# A helical minibinder against the GIY-YIG domain of UvrC

The target was the GIY-YIG domain of UvrABC system protein C from Coxiella burnetii: TGSGVYQIQDAQGKVIYVGKARNLQKRVSSYFRRQLDSKTQAMMAQVQSIQTTITRNENEALLLEASFIKQFRPRYNV

The starting design was a minibinder of 92 residues: MTEEEKLRARLAELAKEDNQKRVALALLGIGFILNLQRARAAGVSEELIDRGAREYAEGVERYVRDPTEENLEKLKAIGKEGRRQMREAAAQ

A model of the two together, with the target as the first chain:
């Protein structure tokens, strides 16, 4: 898997979650498990689009993720 | 199997692939399925739900066959229109 960051947007184009690309498959796979908590269900029901940004390495992905979280203050990031 | 069940099974297959674009596609698809489930809970007919699921699945396969930005945007548009139709039907 490559290094990068993904952004999840709702129907209004608002960024509601930011995560690192290396975690994407694990997160998506968990959504096919029968025990999806209510917060995750609420987030996923709002999903309209996803964008990914490839980075040169994991350090750049970490910095970009932090920058997007600061910029967008996504509702579903802790 | 209903069209929704077929779509879910297909997305589960895509989520297991070592292909980040297909995994991301599976994430988008889960969001759409949850909206179909909400529409069912709101009383939207199974016929409309199945039509929406089938149209979305066709968009998924188009992107899988030819993973261009244009085909991704078409899939997103299908999803947006499907959600709109479900909201409209739920309001009647």
């Amino acid at each position: 898997t490559g290094s990068g960051v993904y952004q999840i947007q709702d129907a209004q184009g608002k960024v509601i979650y930011v995560g690192k690309a290396r975690n994407l498959q694990k997160r998506v796979s968990s959504y096919f498990r029968r025990q999806l908590d209510s917060k995750t269900q609420a987030m996923m029901a709002q999903v309209q689009s996803i964008q990914t940004t490839i980075t040169r390495n994991e350090n750049e992905a970490l910095l970009l993720e932090a920058s997007f979280i600061k910029q967008f203050r996504p509702r579903y990031n802790v | 199997m209903t069209e929704e069940e077929k779509l879910r099974a297909r997305l589960a297959e895509l989520a297991k692939e070592d292909n980040q674009k297909r995994v991301a596609l599976a994430l988008l698809g889960i969001g759409f399925i949850l909206n179909l489930q909400r529409a069912r809970a709101a009383g939207v007919s199974e016929e409309l739900i199945d039509r929406g699921a089938r149209e979305y699945a066709e968009g998924v396969e188009r992107y899988v066959r030819d993973p261009t930005e244009e085909n991704l945007e078409k899939l997103k548009a299908i999803g947006k229109e499907g959600r709109r139709q479900m909201r409209e039907a739920a309001a009647q």

The site was largely hydrophobic. Target helices supplied Leu24, Val28, Tyr31, Phe32, Met44 and Ala45, along with the polar Gln25, while strands added Ile8, Gln48, Ser49 and Ile50. The binder laid helix 2 across this surface, with helix 1 against target Gln25 and Phe32, and helix 4 beside target residues 47 to 49.

Nothing was measured experimentally: all structures and binding effects were computational predictions. Each variant was made from, and compared with, the current lead, meaning the best design up to that point.

## Helices 1 and 2 along the target's helical face

The first swap was Val23→Tyr in binder helix 2, where valine had rested against target Leu24, Gln25 and Val28. Introduced into this binder, it was predicted to be a probable setback for binding. Tyrosine hydrogen-bonded to Gln25 but left Val28, and binder Ala15 and Lys16 lost their backbone bonds to Gln25. The large ring may have unsettled helix 1.

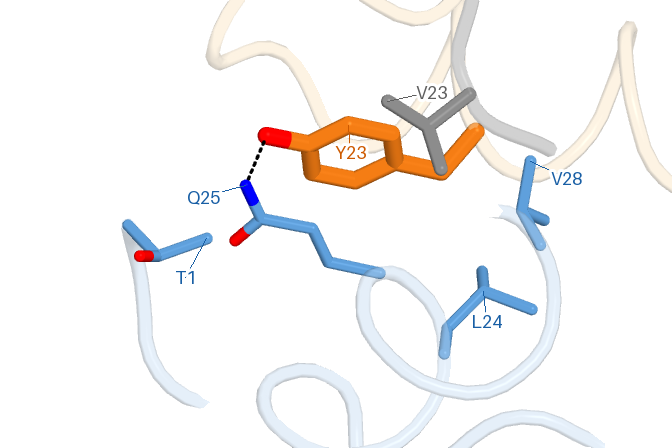
Binder Val23→Tyr, with the old side chain in gray, the new one in orange, and target Thr1, Leu24, Gln25 and Val28 in blue. Throughout, dashed lines are the polar contacts of just the one model drawn; some don't hold up in repeat predictions, and the text doesn't count them.

Leu11→Trp and Lys16→Gln came together in helix 1, where the leucine had touched target Phe32 and the lysine's backbone had bonded to target Gln25. Applied to this binder, they yielded a far looser predicted binder. No reliable model of the complex emerged. Tryptophan might have crowded Phe32, but neither swap could be blamed individually.

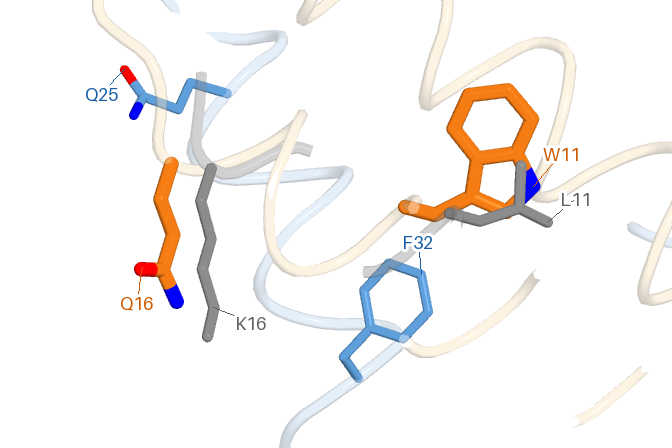
Binder Leu11→Trp and Lys16→Gln with target Gln25 and Phe32.

Arg38→Met replaced a helix 2 residue that only grazed target Ala45. The binder bearing it was expected to engage the target about as tightly as the current lead. Methionine likewise just reached Ala45, suggesting that the charge mattered little at this margin.

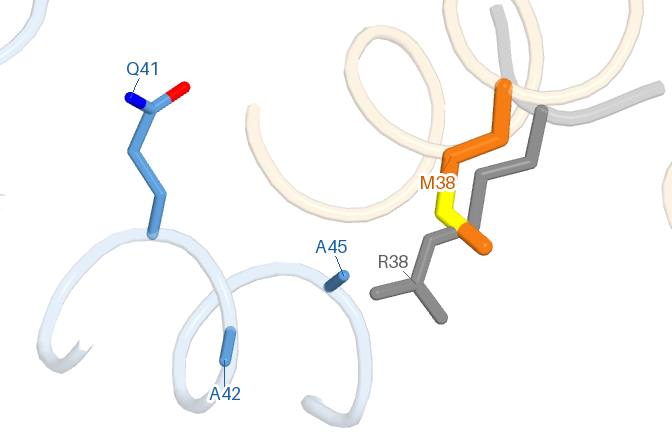
Binder Arg38→Met with target Gln41, Ala42 and Ala45.

Ala24→Trp enlarged a helix 2 side chain that lay against target Ile50. This variant behaved in the calculations as a compromised binder. The indole kept Ile50 and also reached target Leu24 and Thr52, but accommodating its bulk may have cost more than the added contact returned.

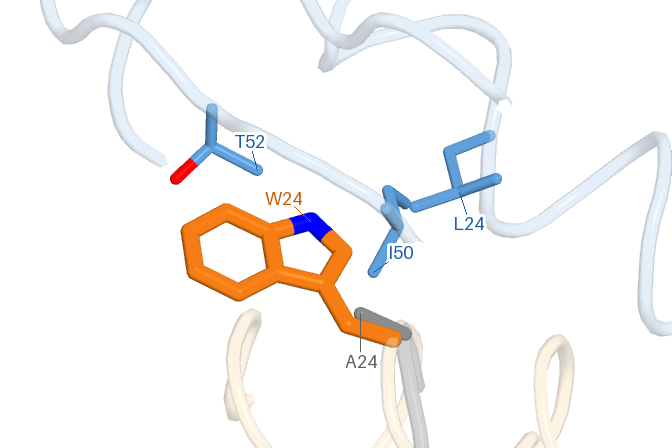
Binder Ala24→Trp with target Leu24, Ile50 and Thr52.

Asn35→Thr altered a helix 2 position with no persistent hold on the target. The computed verdict was probably a worse binder. Threonine made no lasting contact either, so the interface gave no clear explanation.

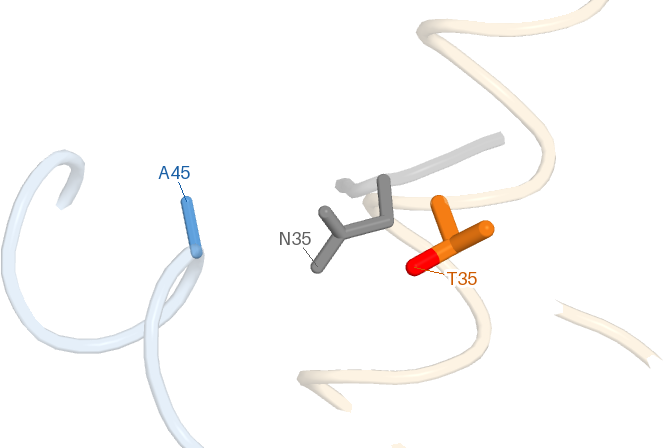
Binder Asn35→Thr with target Ala45.

Ala12→Val branched a small helix 1 residue that sat against target Phe32. Its introduction was a predicted setback for binding. Valine still touched Phe32, but binder Ala15 no longer did, as though the extra bulk had pushed the helix off the ring.

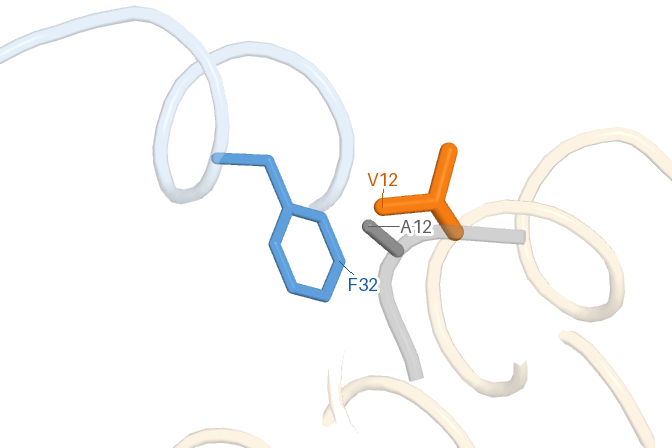
Binder Ala12→Val with target Phe32.

Glu17→Ser fell in the loop after helix 1, where glutamate had hydrogen-bonded to target Gln25 through its backbone. The swap yielded a binder modelled as roughly equivalent to the current lead. Serine kept the bond, presumably because it required no particular side chain.

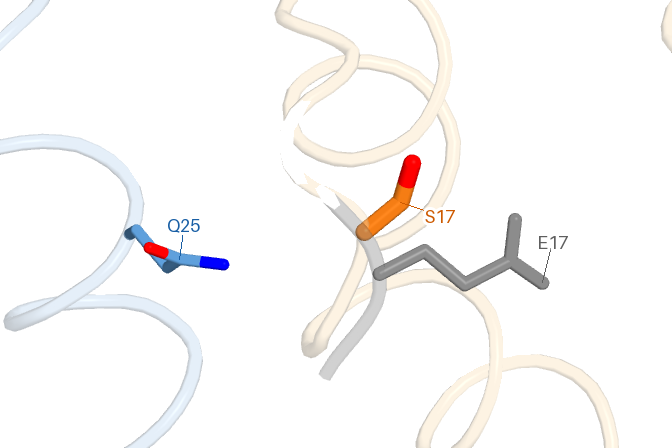
Binder Glu17→Ser with target Gln25.

## The middle of helix 2, over target Met44

Leu27→Ala shortened a binder side chain nestled among target Ile8, Val28, Met44 and Ile50. The resulting binder was predicted to engage the target about as tightly as the current lead, still the starting design. Alanine merely brushed the hydrophobic patch. Binder Ile30 gained contact with target Val28 and may have compensated, but the contacts did not fully explain this tolerance.

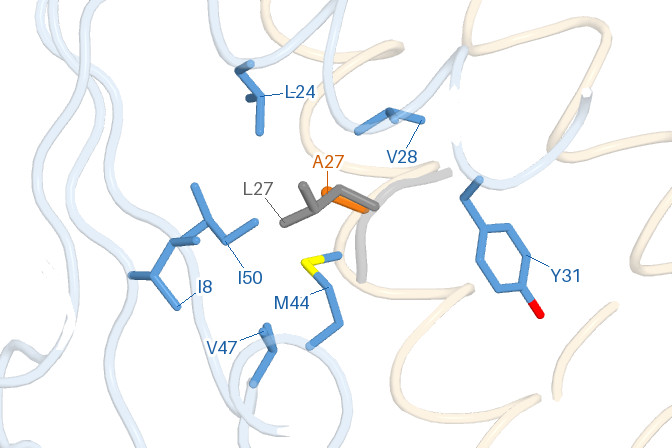
Binder Leu27→Ala among target residues including Ile8, Val28, Met44 and Ile50.

Ile30→Leu moved the branch point of a residue that touched target Tyr31, Phe32 and Met44. The variant behaved as an improved binder in the predictions and became the current lead. Leucine kept the same partners, while binder Ala26 gained target Phe32 and binder Ala15 gained target Val28. Leucine suits helices better than the β-branched isoleucine, and its shape may have let the binder settle more comfortably around the aromatic rings.

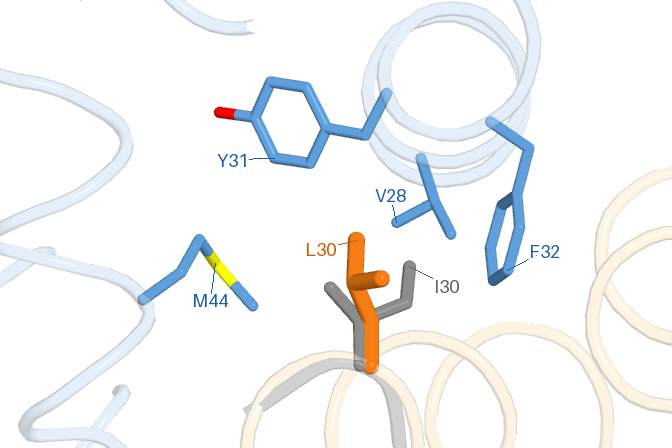
Binder Ile30→Leu with target Val28, Tyr31, Phe32 and Met44.

Gly31→Tyr placed a ring where the binder had only skimmed target Met44. The computed verdict was a far worse binder. Tyrosine lay against target Met44 and Ala45 and bonded to the Ala45 backbone, but binder Arg8 lost its bond to the target Phe32 backbone, and binder Lys76 left target Ser49. Losses on both flanks suggested that the ring acted as a wedge where glycine had allowed a close approach.

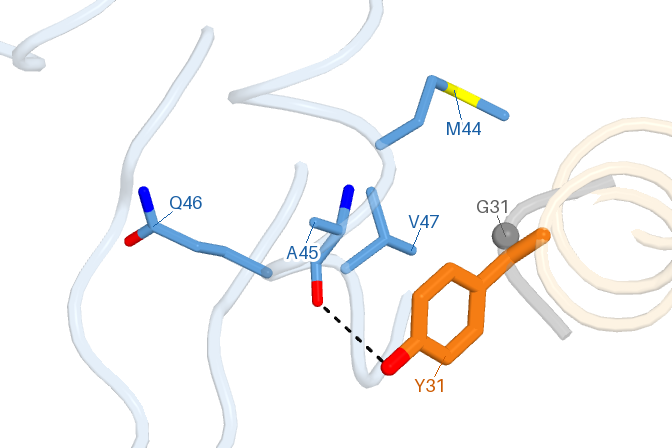
Binder Gly31→Tyr with target Met44, Ala45, Gln46 and Val47.

## The borders of the hydrophobic patch

Lys16→Glu was paired with Ala24→Val. The lysine had bonded to target Gln25 through its backbone, and the alanine had touched target Ile50. Introduced together, the swaps were a predicted improvement, and both joined Leu30 in the current lead. Glu16 formed a salt bridge with target Arg33, while Val24 stayed against Ile50. Complementary charge, a modest gain in hydrophobic surface, or both could have been responsible, since neither swap was tested alone.

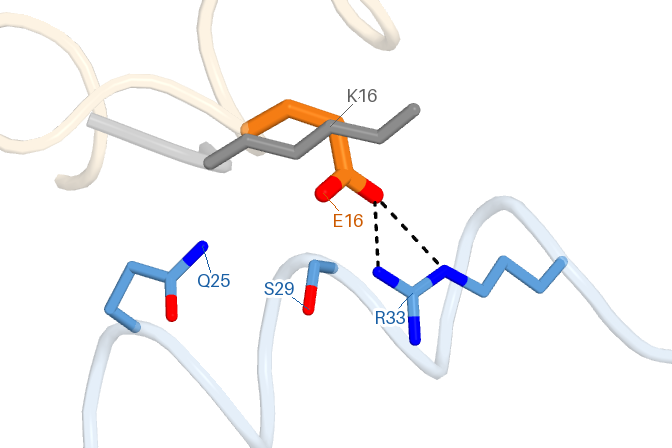
Binder Lys16→Glu with target Gln25, Ser29 and Arg33.

Leu34→Val trimmed a helix 2 residue that, in the current lead, rested on target Met44. It yielded a tighter predicted binder and was carried forward. Valine touched target Gln41 and Ala45 as well as Met44, and binder Asn35 also came against Ala45. The shorter side chain probably let the two helices draw closer.

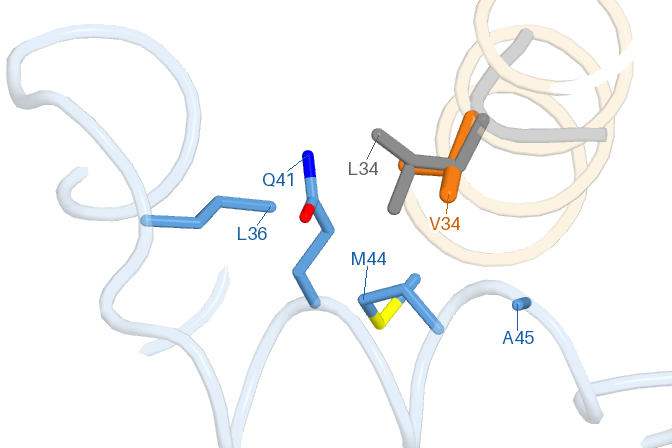
Binder Leu34→Val with target Leu36, Gln41, Met44 and Ala45.

## Helix 2 over target Val28

Val23→Leu lengthened the binder residue facing target Leu24, Gln25 and Val28. The binder bearing it was expected to hold the target about as tightly as the current lead, and the swap was not kept. Leucine retained Leu24 and Gln25 but lost Val28, as tyrosine had. That shared loss suggested that tyrosine's probable penalty came from something else, such as its bulk.

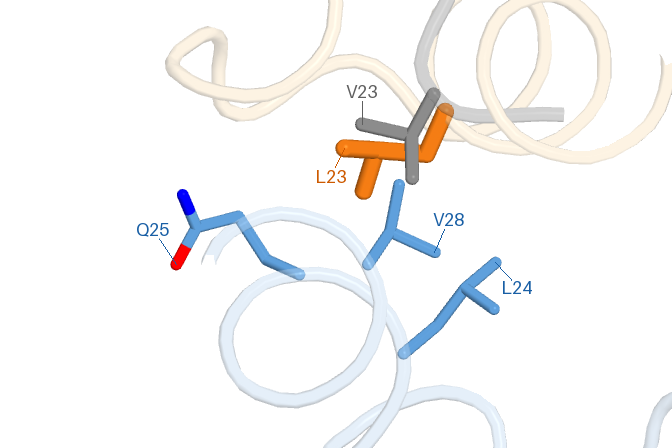
Binder Val23→Leu with target Leu24, Gln25 and Val28.

Ala26→Asn and Leu27→Ile changed adjacent binder residues. The alanine had touched target Phe32, and the leucine target Ile8, Val28, Tyr31, Met44 and Ile50. In the calculations, this variant behaved as a compromised binder. Asn26 met Val28 and Phe32, Ile27 lost Tyr31 and Met44, and binder Arg8 let go of Phe32. Because alanine had been tolerated at position 27, a polar amide on a hydrophobic surface was a plausible cause, although isoleucine's branching could not be excluded.

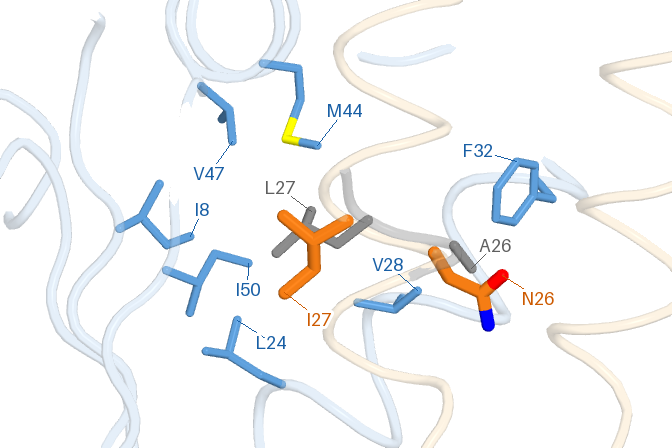
Binder Ala26→Asn and Leu27→Ile among target residues including Ile8, Val28, Phe32, Met44 and Ile50.

## Helix 3, outside the contact surface

Glu58→Arg reversed the charge of a binder residue with no stable contact to the target. The computed verdict was an essentially neutral change, and the current lead stood. Arginine found no lasting partner either, probably because it lay too far from the site.

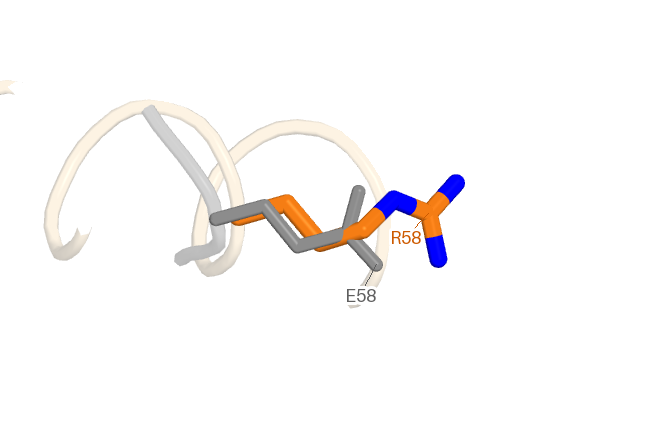
Binder Glu58→Arg, with no target residue near enough to be drawn.

## The interface as a whole

The best design carried Lys16→Glu, Ala24→Val, Ile30→Leu and Leu34→Val. Its interface was modelled with confidence, and it was predicted to bind far better than the starting design.

Its sequence was: MTEEEKLRARLAELAEEDNQKRVVLALLGLGFIVNLQRARAAGVSEELIDRGAREYAEGVERYVRDPTEENLEKLKAIGKEGRRQMREAAAQ

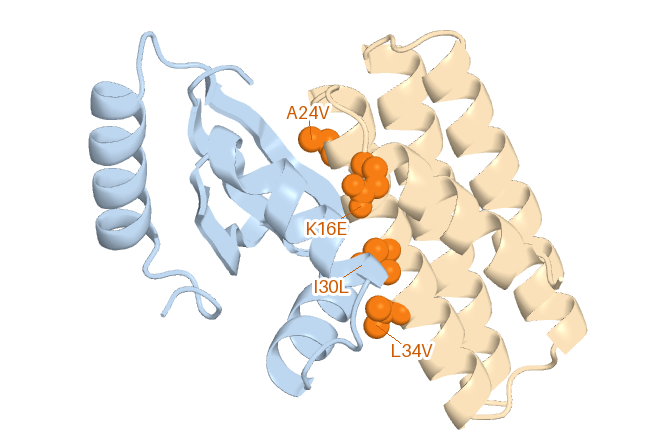
The whole final complex, with the target in pale blue, the binder in pale orange, and the side chains that differ from the start as orange spheres.

The predictions favored small and medium aliphatic side chains along binder helix 2. The clearest preferences were leucine at 30, against target Tyr31, Phe32 and Met44, and valine at 34, against target Gln41, Met44 and Ala45. Binder Val23, Val24, Ala26, Leu27 and Leu28 completed this face, although position 23 accepted leucine and position 27 accepted alanine. On helix 1, Arg8, Leu11, Ala12 and Ala15 surrounded target Phe32, and an acidic residue at 16, opposite target Arg33, was favored in combination with binder Val24. Helix 4 added untested contacts from Lys76 and Arg83 to target Ser49 and Gln48. The swaps at binder positions 17, 38 and 58 made little difference.

The predictions disfavored bulk where the binder approached closely: aromatic rings at 31, 24 and probably 23, and even valine at 12. They also weighed against Trp11 with Gln16, Asn26 with Ile27, and probably threonine at 35. Overall, they favored side chains that let the helices sit close over larger ones that simply touched more of the target.